User: The target is the putative phosphoesterase ICC18_03695 from Paenibacillus.

Target sequence: MNCGIAIFPSKQVQDAANSYRKRYDPHYNFIQPHLTIREKEEWDEMRLGSAVDRLEVVTRGIAPFEIEFNRFSSFYPVNNVIYLALSDTTNMENLHNAICKDELAETGKTYSYNPHLTIGQQIGDDELHDVLSSLKKNPVDFRSRVDRVHLLYQTENGAWTVYQTFLLRG

Starting minibinder sequence: SDPAAEAEIRRLMEIIRLFVANAAKFTPAQFAAFLAYIRRGMLRIIDARVETEQDKAATRKYLDDELIRMDEEYRKLN

Predicted structure:
């Protein structure tokens, strides 16, 4: 089954993100607003159990922290994604690095980590420019506490469901 | 929008599509040259069109991750 690891921001941030995602994100009905920690990978039950054991250990050593979103951005021209960007990525990078090593190391070459909250994707080039220009007229100032991570799995209908939640207890 | 930048992006995306569809037909050296060519073109566009240094840095990271994914897919075929 496809599994991934993510955080869900505060309800205020989720509600704000959903006001954009409803129009601009085809995945709106399949997953709630989130920041990915570890990208999806197909796992069997043994791998899933190993991941649970790893997450239980790692999250005991990580203190909760706050994140702040301060702007709209895009990965244009590489990918027509619009996202809410963090003013400081350091705490999310540290969380990613702590989780994604040893048993949960990402295979192949080392990926860079770009923490972000997607609000639009699969947008045509002309629409992307118009939407991004319009959005950037509005200030972004959202804060969210990060006090837990979620191990997610994808169901047969394509929706993502929480398998297990791990509290940050450091 | 800038018509010249949009045309260059469409050209790079078409080249990506053609190489992905035909990946098994290329030698490792040809595929490495393809990835280097795409990287140079995309970096030039990022430097010219992305507004802030923070967003340029994030987009360069994203580019390198996508190139790593393409290289991994190529290695699975060969």
């Amino acid at each position: 089954m496809n599994c991934g690891i993510a955080i869900f921001p505060s309800k205020q941030v989720q509600d704000a993100a959903n006001s954009y995602r409803k129009r601009y994100d085809p995945h709106y009905n399949f997953i709630q607003p989130h920041l990915t920690i570890r990208e999806k990978e197909e796992w069997d039950e043994m791998r899933l159990g190993s991941a649970v054991d790893r997450l239980e250990v790692v999250t005991r050593g990580i203190a909760p922290f706050e994140i702040e979103f301060n702007r709209f951005s895009s990965f244009y021209p590489v990918n027509n994604v619009i996202y809410l960007a963090l003013s400081d990525t350091t705490n999310m990078e540290n969380l990613h690095n702590a989780i994604c090593k040893d048993e949960l190391a990402e295979t192949g070459k080392t990926y860079s980590y770009n923490p972000h909250l997607t609000i639009g994707q699969q947008i045509g080039d002309d629409e992307l420019h118009d939407v991004l220009s319009s959005l950037k007229k509005n200030p972004v100032d959202f804060r969210s506490r990060v006090d837990r991570v979620h191990l997610l799995y994808q169901t047969e209908n394509g929706a993502w469901t929480v398998y297990q939640t791990f509290l940050l207890r450091g | 929008s800038d018509p010249a930048a949009e045309a260059e992006i469409r050209r790079l995306m078409e080249i990506i599509r053609l190489f992905v569809a035909n990946a098994a037909k290329f030698t490792p050296a040809q595929f490495a040259a393809f990835l280097a060519y795409i990287r140079r073109g995309m970096l030039r566009i990022i430097d010219a069109r992305v507004e802030t240094e923070q967003d340029k840095a994030a987009t360069r990271k994203y580019l390198d991750d996508e190139l790593i994914r393409m290289d991994e897919e190529y290695r699975k075929l060969n």

All structures and outcomes here are computed predictions, with no experiment to confirm them.

What does the binder change Arg75→Glu do, near the end of helix 3?

Advisor: It gives a large predicted gain and becomes the baseline. Arg75 puts a positive charge beside the target's Lys109, whereas Glu75 forms a salt bridge with it, so repulsion probably turns into attraction. In binder helix 1, Arg10 also replaces Ile9 against the target's Tyr76 and Pro77.

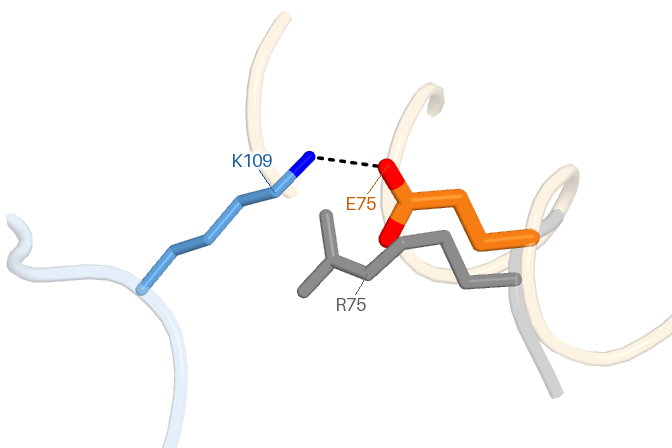
Arg75→Glu is shown with the old side chain in gray, the new one in orange and the target's Lys109 in blue. Each close-up shows one of several predicted models, with close polar atoms joined by dashes; the text counts only contacts that most of the models share.

User: What about Arg10→Leu in helix 1 together with Asp65→Glu in helix 3?

Advisor: The pair ranks far worse than the baseline. Leu10 gives up arginine's packing against the target's Tyr76 and Pro77, its hydrogen bonds to Pro77 and Asn80, and its salt bridge with Asp125. Glu65 still rests on the target's Tyr111 and Ser112 but no longer hydrogen-bonds to Ser112. Either change could be responsible.

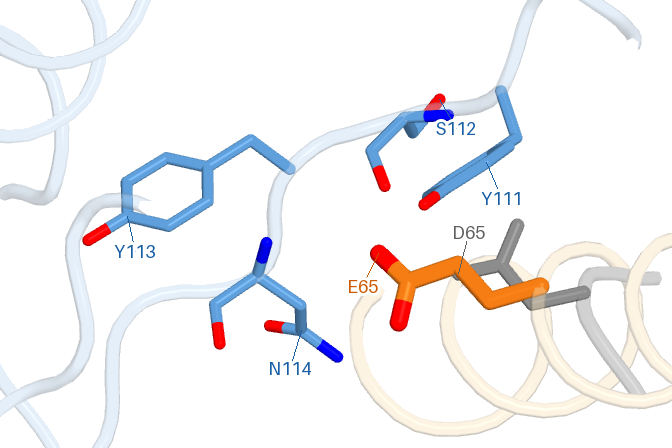
Asp65→Glu is shown beside the target's Tyr111, Ser112, Tyr113 and Asn114.

User: How does Ala58→Leu in helix 3 fare?

Advisor: It is predicted to bind far worse. The backbone of Ala58 hydrogen-bonds to the target's Asn114. Leucine loses that bond and only grazes the target's Arg71, Phe75, Tyr83 and Asn114, suggesting that a small side chain lets the helix sit close.

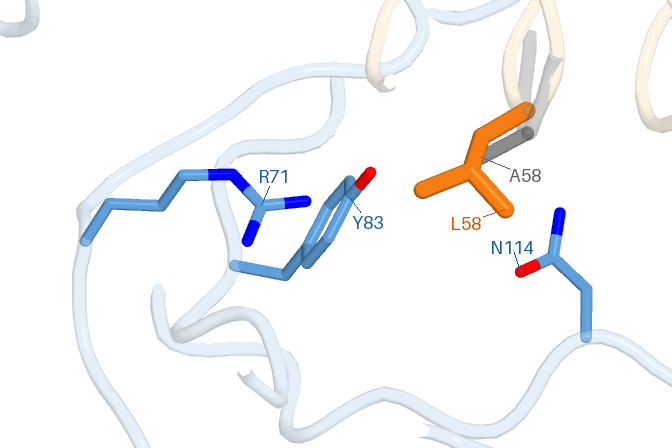
Ala58→Leu is shown among the target's Arg71, Tyr83 and Asn114.

User: And Tyr62→Gln, a turn further along?

Advisor: It ranks about the same, and the baseline stays. Glutamine keeps tyrosine's packing against the target's Phe75 and Val78 but drops the contact with Asn79, hydrogen bond included. The ring seems dispensable, though a new bond from binder Lys61 to the backbone of target Tyr113 may compensate.

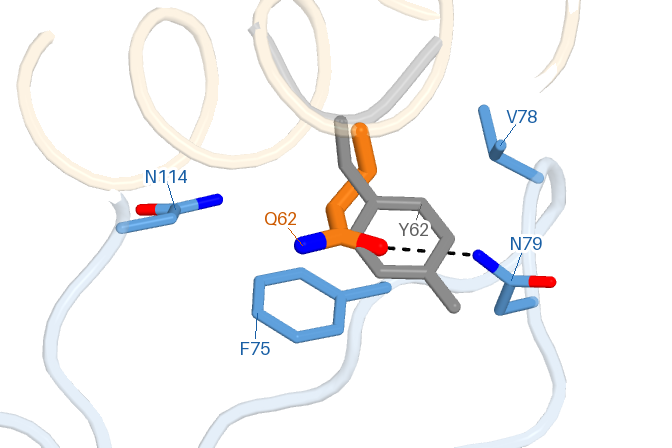
Tyr62→Gln is shown with the target's Phe75, Val78, Asn79 and Asn114.

User: What happens with Asp71→Pro in helix 3?

Advisor: The predicted loss is large. Asp71 forms a salt bridge with the target's Lys109, while proline makes no lasting contact. Proline also lacks the backbone amide hydrogen that a helix relies on, so it may disturb the local structure.

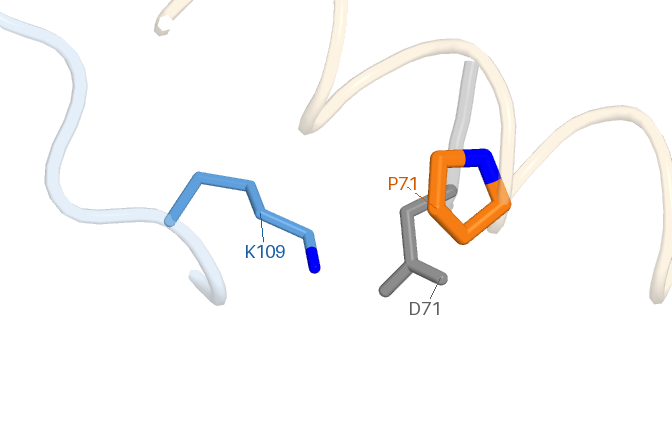
Asp71→Pro is shown near the target's Lys109.

User: Suppose Glu51→Asp, in the loop before helix 3, is paired with Thr59→Tyr within that helix?

Advisor: This step ranks far worse. In the baseline, Glu51 forms a salt bridge with the target's Lys136, and Thr59 lies against the target's Phe75. The variant cannot be placed reliably on the target, so there are no new contacts to explain the result or separate the changes.

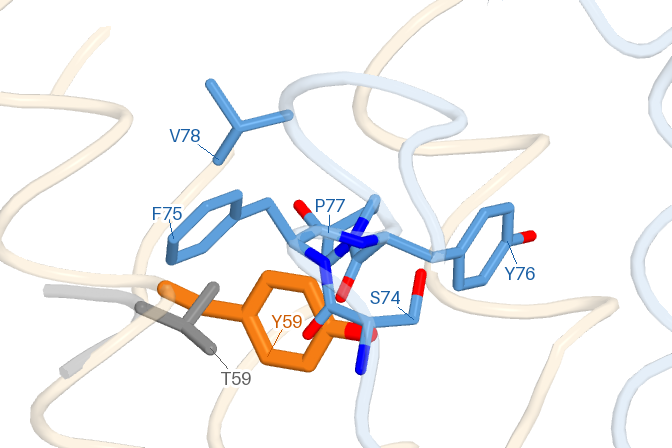
Thr59→Tyr is shown with the variant laid onto the baseline's pose, beside target residues Ser74 to Val78.

User: What does Gln54→His do, early in helix 3?

Advisor: It brings a large predicted loss. Both side chains lean on the target's Arg71, but only glutamine hydrogen-bonds to the target backbone at Leu86 and Ser87. The more rigid histidine probably cannot bring its polar atoms into position.

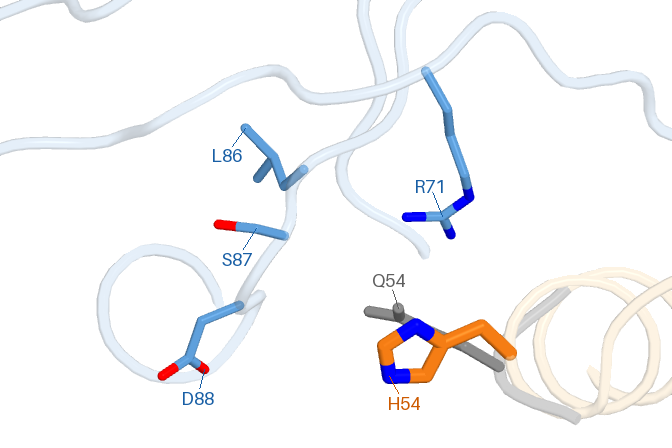
Gln54→His is shown with the target's Arg71, Leu86, Ser87 and Asp88.

User: How about Arg69→Lys with Glu72→Gln, both in helix 3?

Advisor: Together they rank worse. Lys69 loses arginine's packing against the target's Tyr111. Glu72 hydrogen-bonds to that tyrosine and to the backbone of target Lys109, whereas Gln72 shifts to the neighbouring Gly108. The salt bridge from binder Asp71 to Lys109 also disappears. Neither change can be blamed alone.

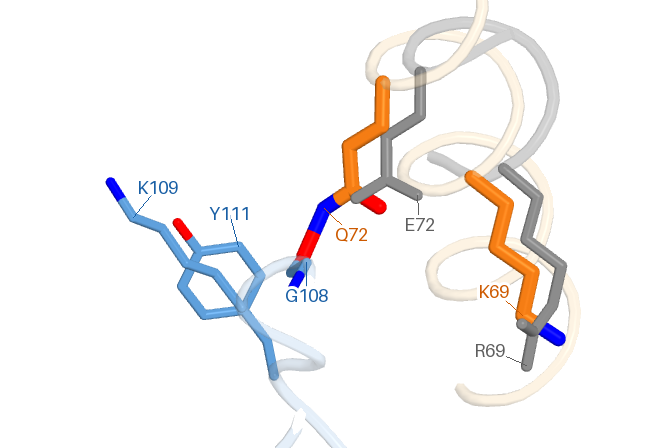
Arg69→Lys and Glu72→Gln are shown with the target's Gly108, Lys109 and Tyr111.

User: And Arg69→Phe by itself?

Advisor: That is predicted to bind far worse. Arginine lies against the target's Tyr111, but phenylalanine finds no stable partner on the target. A rigid, nonpolar ring seems a poor substitute for a flexible, polar chain here.

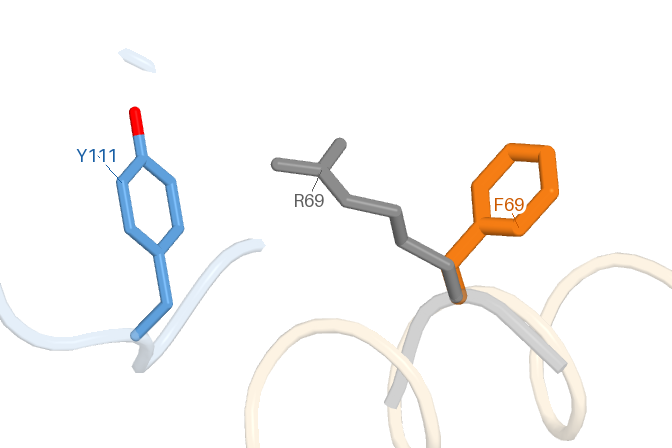
Arg69→Phe is shown beside the target's Tyr111.

User: What comes of Glu75→Pro?

Advisor: It ranks worse. The salt bridge with the target's Lys109 goes, and proline offers no contact in its place. The loss is smaller than with proline at binder position 71, perhaps because the end of a helix tolerates distortion more easily.

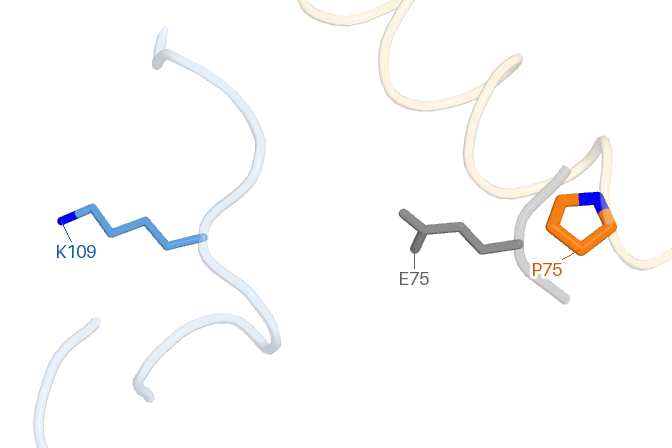
Glu75→Pro is shown near the target's Lys109.

User: How does Arg69→Met compare with the baseline?

Advisor: The result is a predicted loss. Methionine rests against the target's Tyr111 as arginine does, so that contact does not explain it. The position may prefer a side chain with a polar tip.

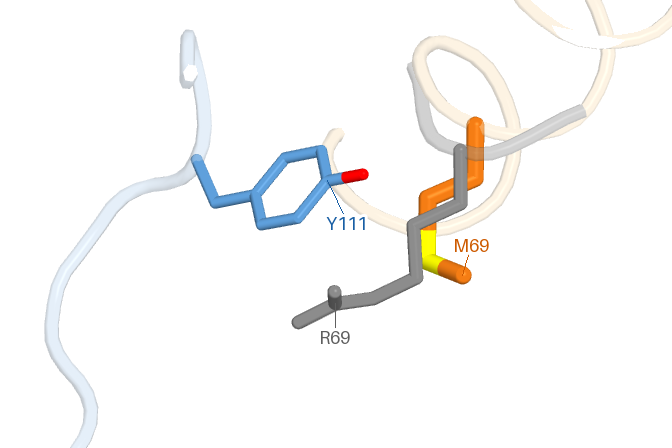
Arg69→Met is shown with the target's Tyr111.

User: What does Asp65→Glu do alone?

Advisor: It is predicted to bind worse. Asp65 packs against the target's Tyr111 and Ser112 and hydrogen-bonds to the serine's backbone and side chain. Glutamate merely brushes the target's Ser112 and Asn114, so its extra carbon probably spoils the geometry. The larger loss alongside Arg10→Leu suggests that the leucine adds a cost in that pair.

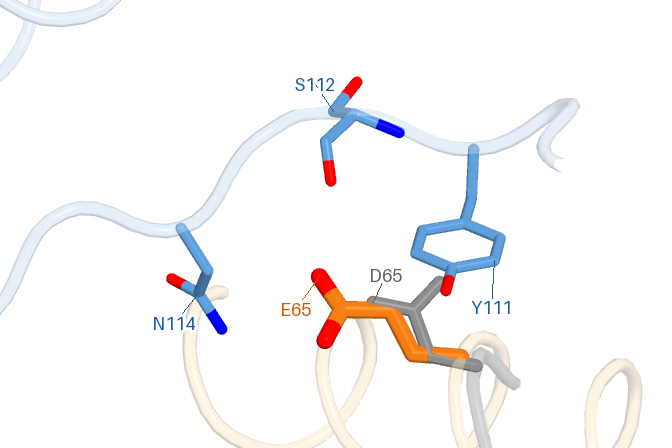
Asp65→Glu is shown with the target's Tyr111, Ser112 and Asn114.

User: And Asp65→Pro?

Advisor: Proline ranks far worse. It keeps contact with the target's Tyr111 but loses the bonds to Ser112, and it may also bend the middle of helix 3.

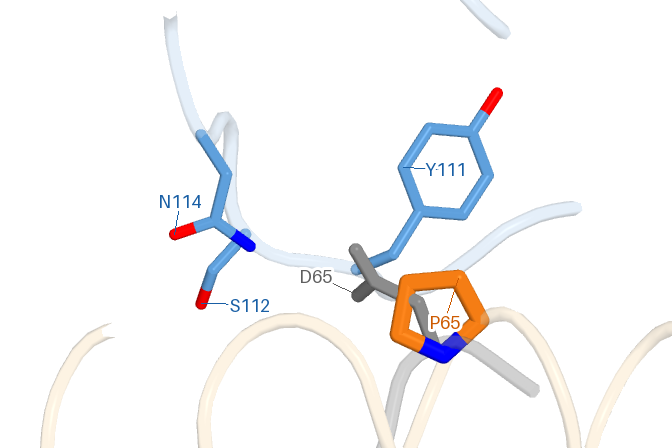
Asp65→Pro is shown beside the target's Tyr111, Ser112 and Asn114.

User: What is the effect of Gln54→Ala?

Advisor: It gives a predicted loss. Alanine hardly reaches the target's Arg71, and its side chain cannot bond to the target backbone at Leu86 or Ser87. It costs less than histidine, possibly because it leaves no bulky ring to accommodate.

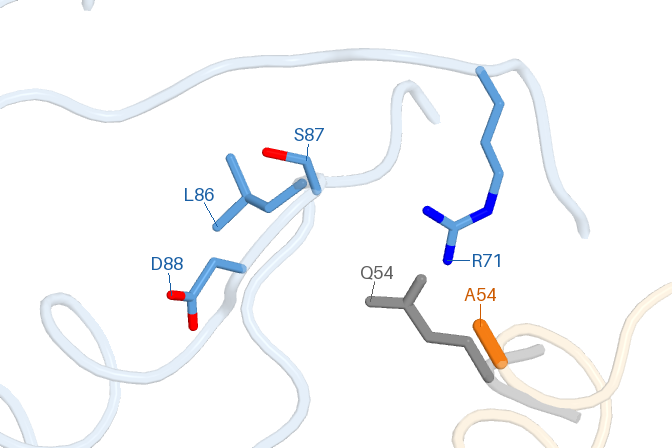
Gln54→Ala is shown with the target's Arg71, Leu86, Ser87 and Asp88.

User: What about Asp65→Asn?

Advisor: It ranks better and becomes the baseline, with Glu75 retained. Asparagine matches aspartate's length and keeps both the packing against target Tyr111 and the bond to the Ser112 backbone, though not the bond to that serine's side chain. Removing the charge while preserving the reach may suit this target loop.

Elsewhere, binder Lys61 gains a bond to the backbone of target Tyr113, and binder Ile9 replaces Arg10 against the target's Tyr76 and Pro77. That exchange also appears in steps that rank worse, so it is unlikely to explain the gain.

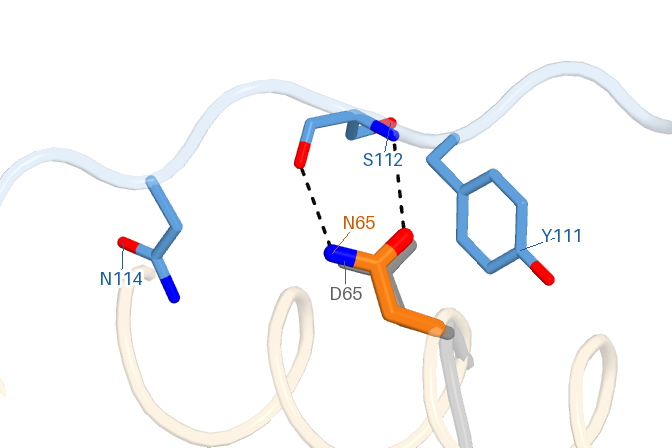
Asp65→Asn is shown with the target's Tyr111, Ser112 and Asn114.

User: How do Ile9→His in helix 1 and Arg49→Leu in helix 2 fare together?

Advisor: The pair is predicted to bind better, and both changes join the baseline. His9 preserves isoleucine's packing against the target's Tyr76 and Pro77 and adds hydrogen bonds to Tyr76 and the Pro77 backbone. Arg49 only skims Tyr76, and Leu49 is similarly light on Tyr76 and Pro77. Binder Glu6 and Ile46 also gain packing against target Tyr76 and Val78, respectively. The histidine's bonds are a plausible cause, but neither change is tested alone.

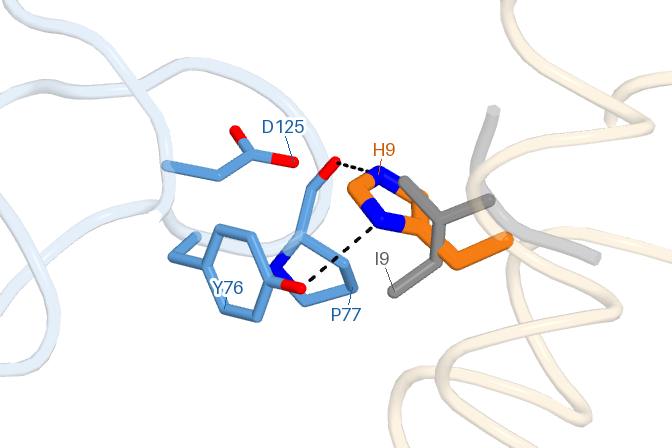
Ile9→His is shown with the target's Tyr76, Pro77 and Asp125.

User: What does Arg69→Gln do on this baseline?

Advisor: The ranking is essentially unchanged, so Arg69 stays. Glutamine makes only glancing contact with the target's Tyr111, where arginine packs against it. Given the phenylalanine and methionine results, polarity may matter more than charge or packing, although those steps use an earlier baseline.

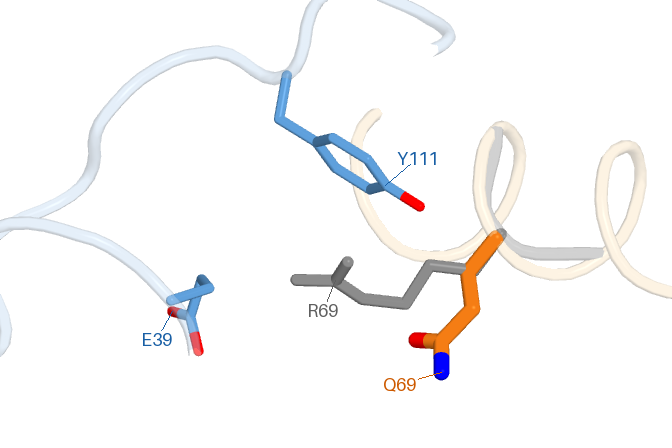
Arg69→Gln is shown with the target's Glu39 and Tyr111.

User: And Gln54→Tyr?

Advisor: It ranks about level with the baseline and is not carried forward. Tyrosine still packs against the target's Arg71, and it trades glutamine's hydrogen bonds to Arg71 and the Ser87 backbone for a bond to the backbone of target Leu86. A large side chain seems acceptable if it bonds to this stretch of backbone, which histidine and alanine do not.

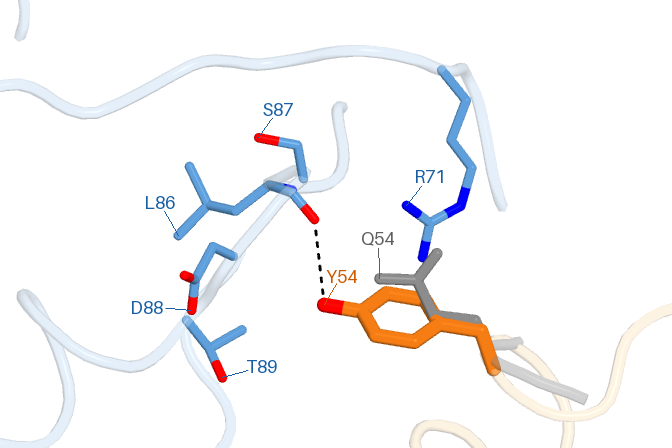
Gln54→Tyr is shown with the target's Arg71 and Leu86 to Thr89.

User: Which design ranks best overall?

Advisor: It is the one carrying Ile9→His, Arg49→Leu, Asp65→Asn and Arg75→Glu. It is predicted to bind far better than the start, and its interface is modelled with confidence.

Final sequence: SDPAAEAEHRRLMEIIRLFVANAAKFTPAQFAAFLAYIRRGMLRIIDALVETEQDKAATRKYLDNELIRMDEEYEKLN

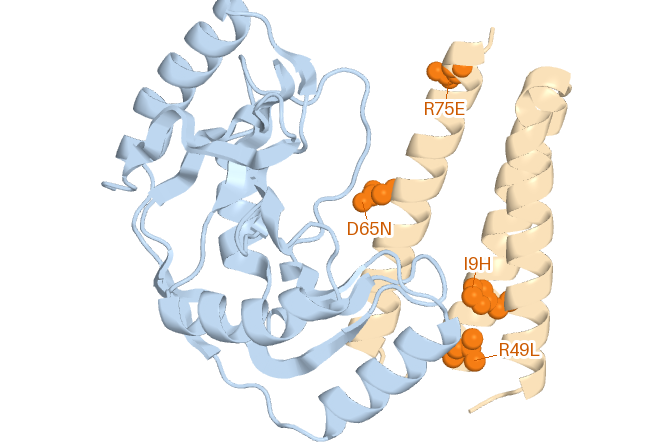
The whole final complex is shown with the target in pale blue, the binder in pale orange and the side chains that differ from the start as orange spheres.

User: What does this target want from a binder?

Advisor: The predictions favor an interface carried mainly by helix 3, with polar side chains that reach the target's backbone. Binder position 65 does best with a short, neutral asparagine bonding to target Ser112. Position 54 accepts glutamine or tyrosine, bonding to target Leu86 or Ser87. Position 58 appears to need a small residue, and position 69 a flexible polar one such as arginine or glutamine. At position 75, near target Lys109, glutamate is strongly favored over arginine, although its salt bridge is not among the final design's modelled contacts.

The target's loop from Phe75 to Val78 takes packing from binder Met42, Ile45, Ile46, Thr59, Leu63 and position 62, where tyrosine and glutamine serve about equally. Binder His9 adds hydrogen bonds there and is favored in combination with Leu49.

The predictions argue against proline in helix 3, leucine at 58, histidine or alanine at 54, the longer glutamate at 65, nonpolar side chains at 69 and a positive charge at 75.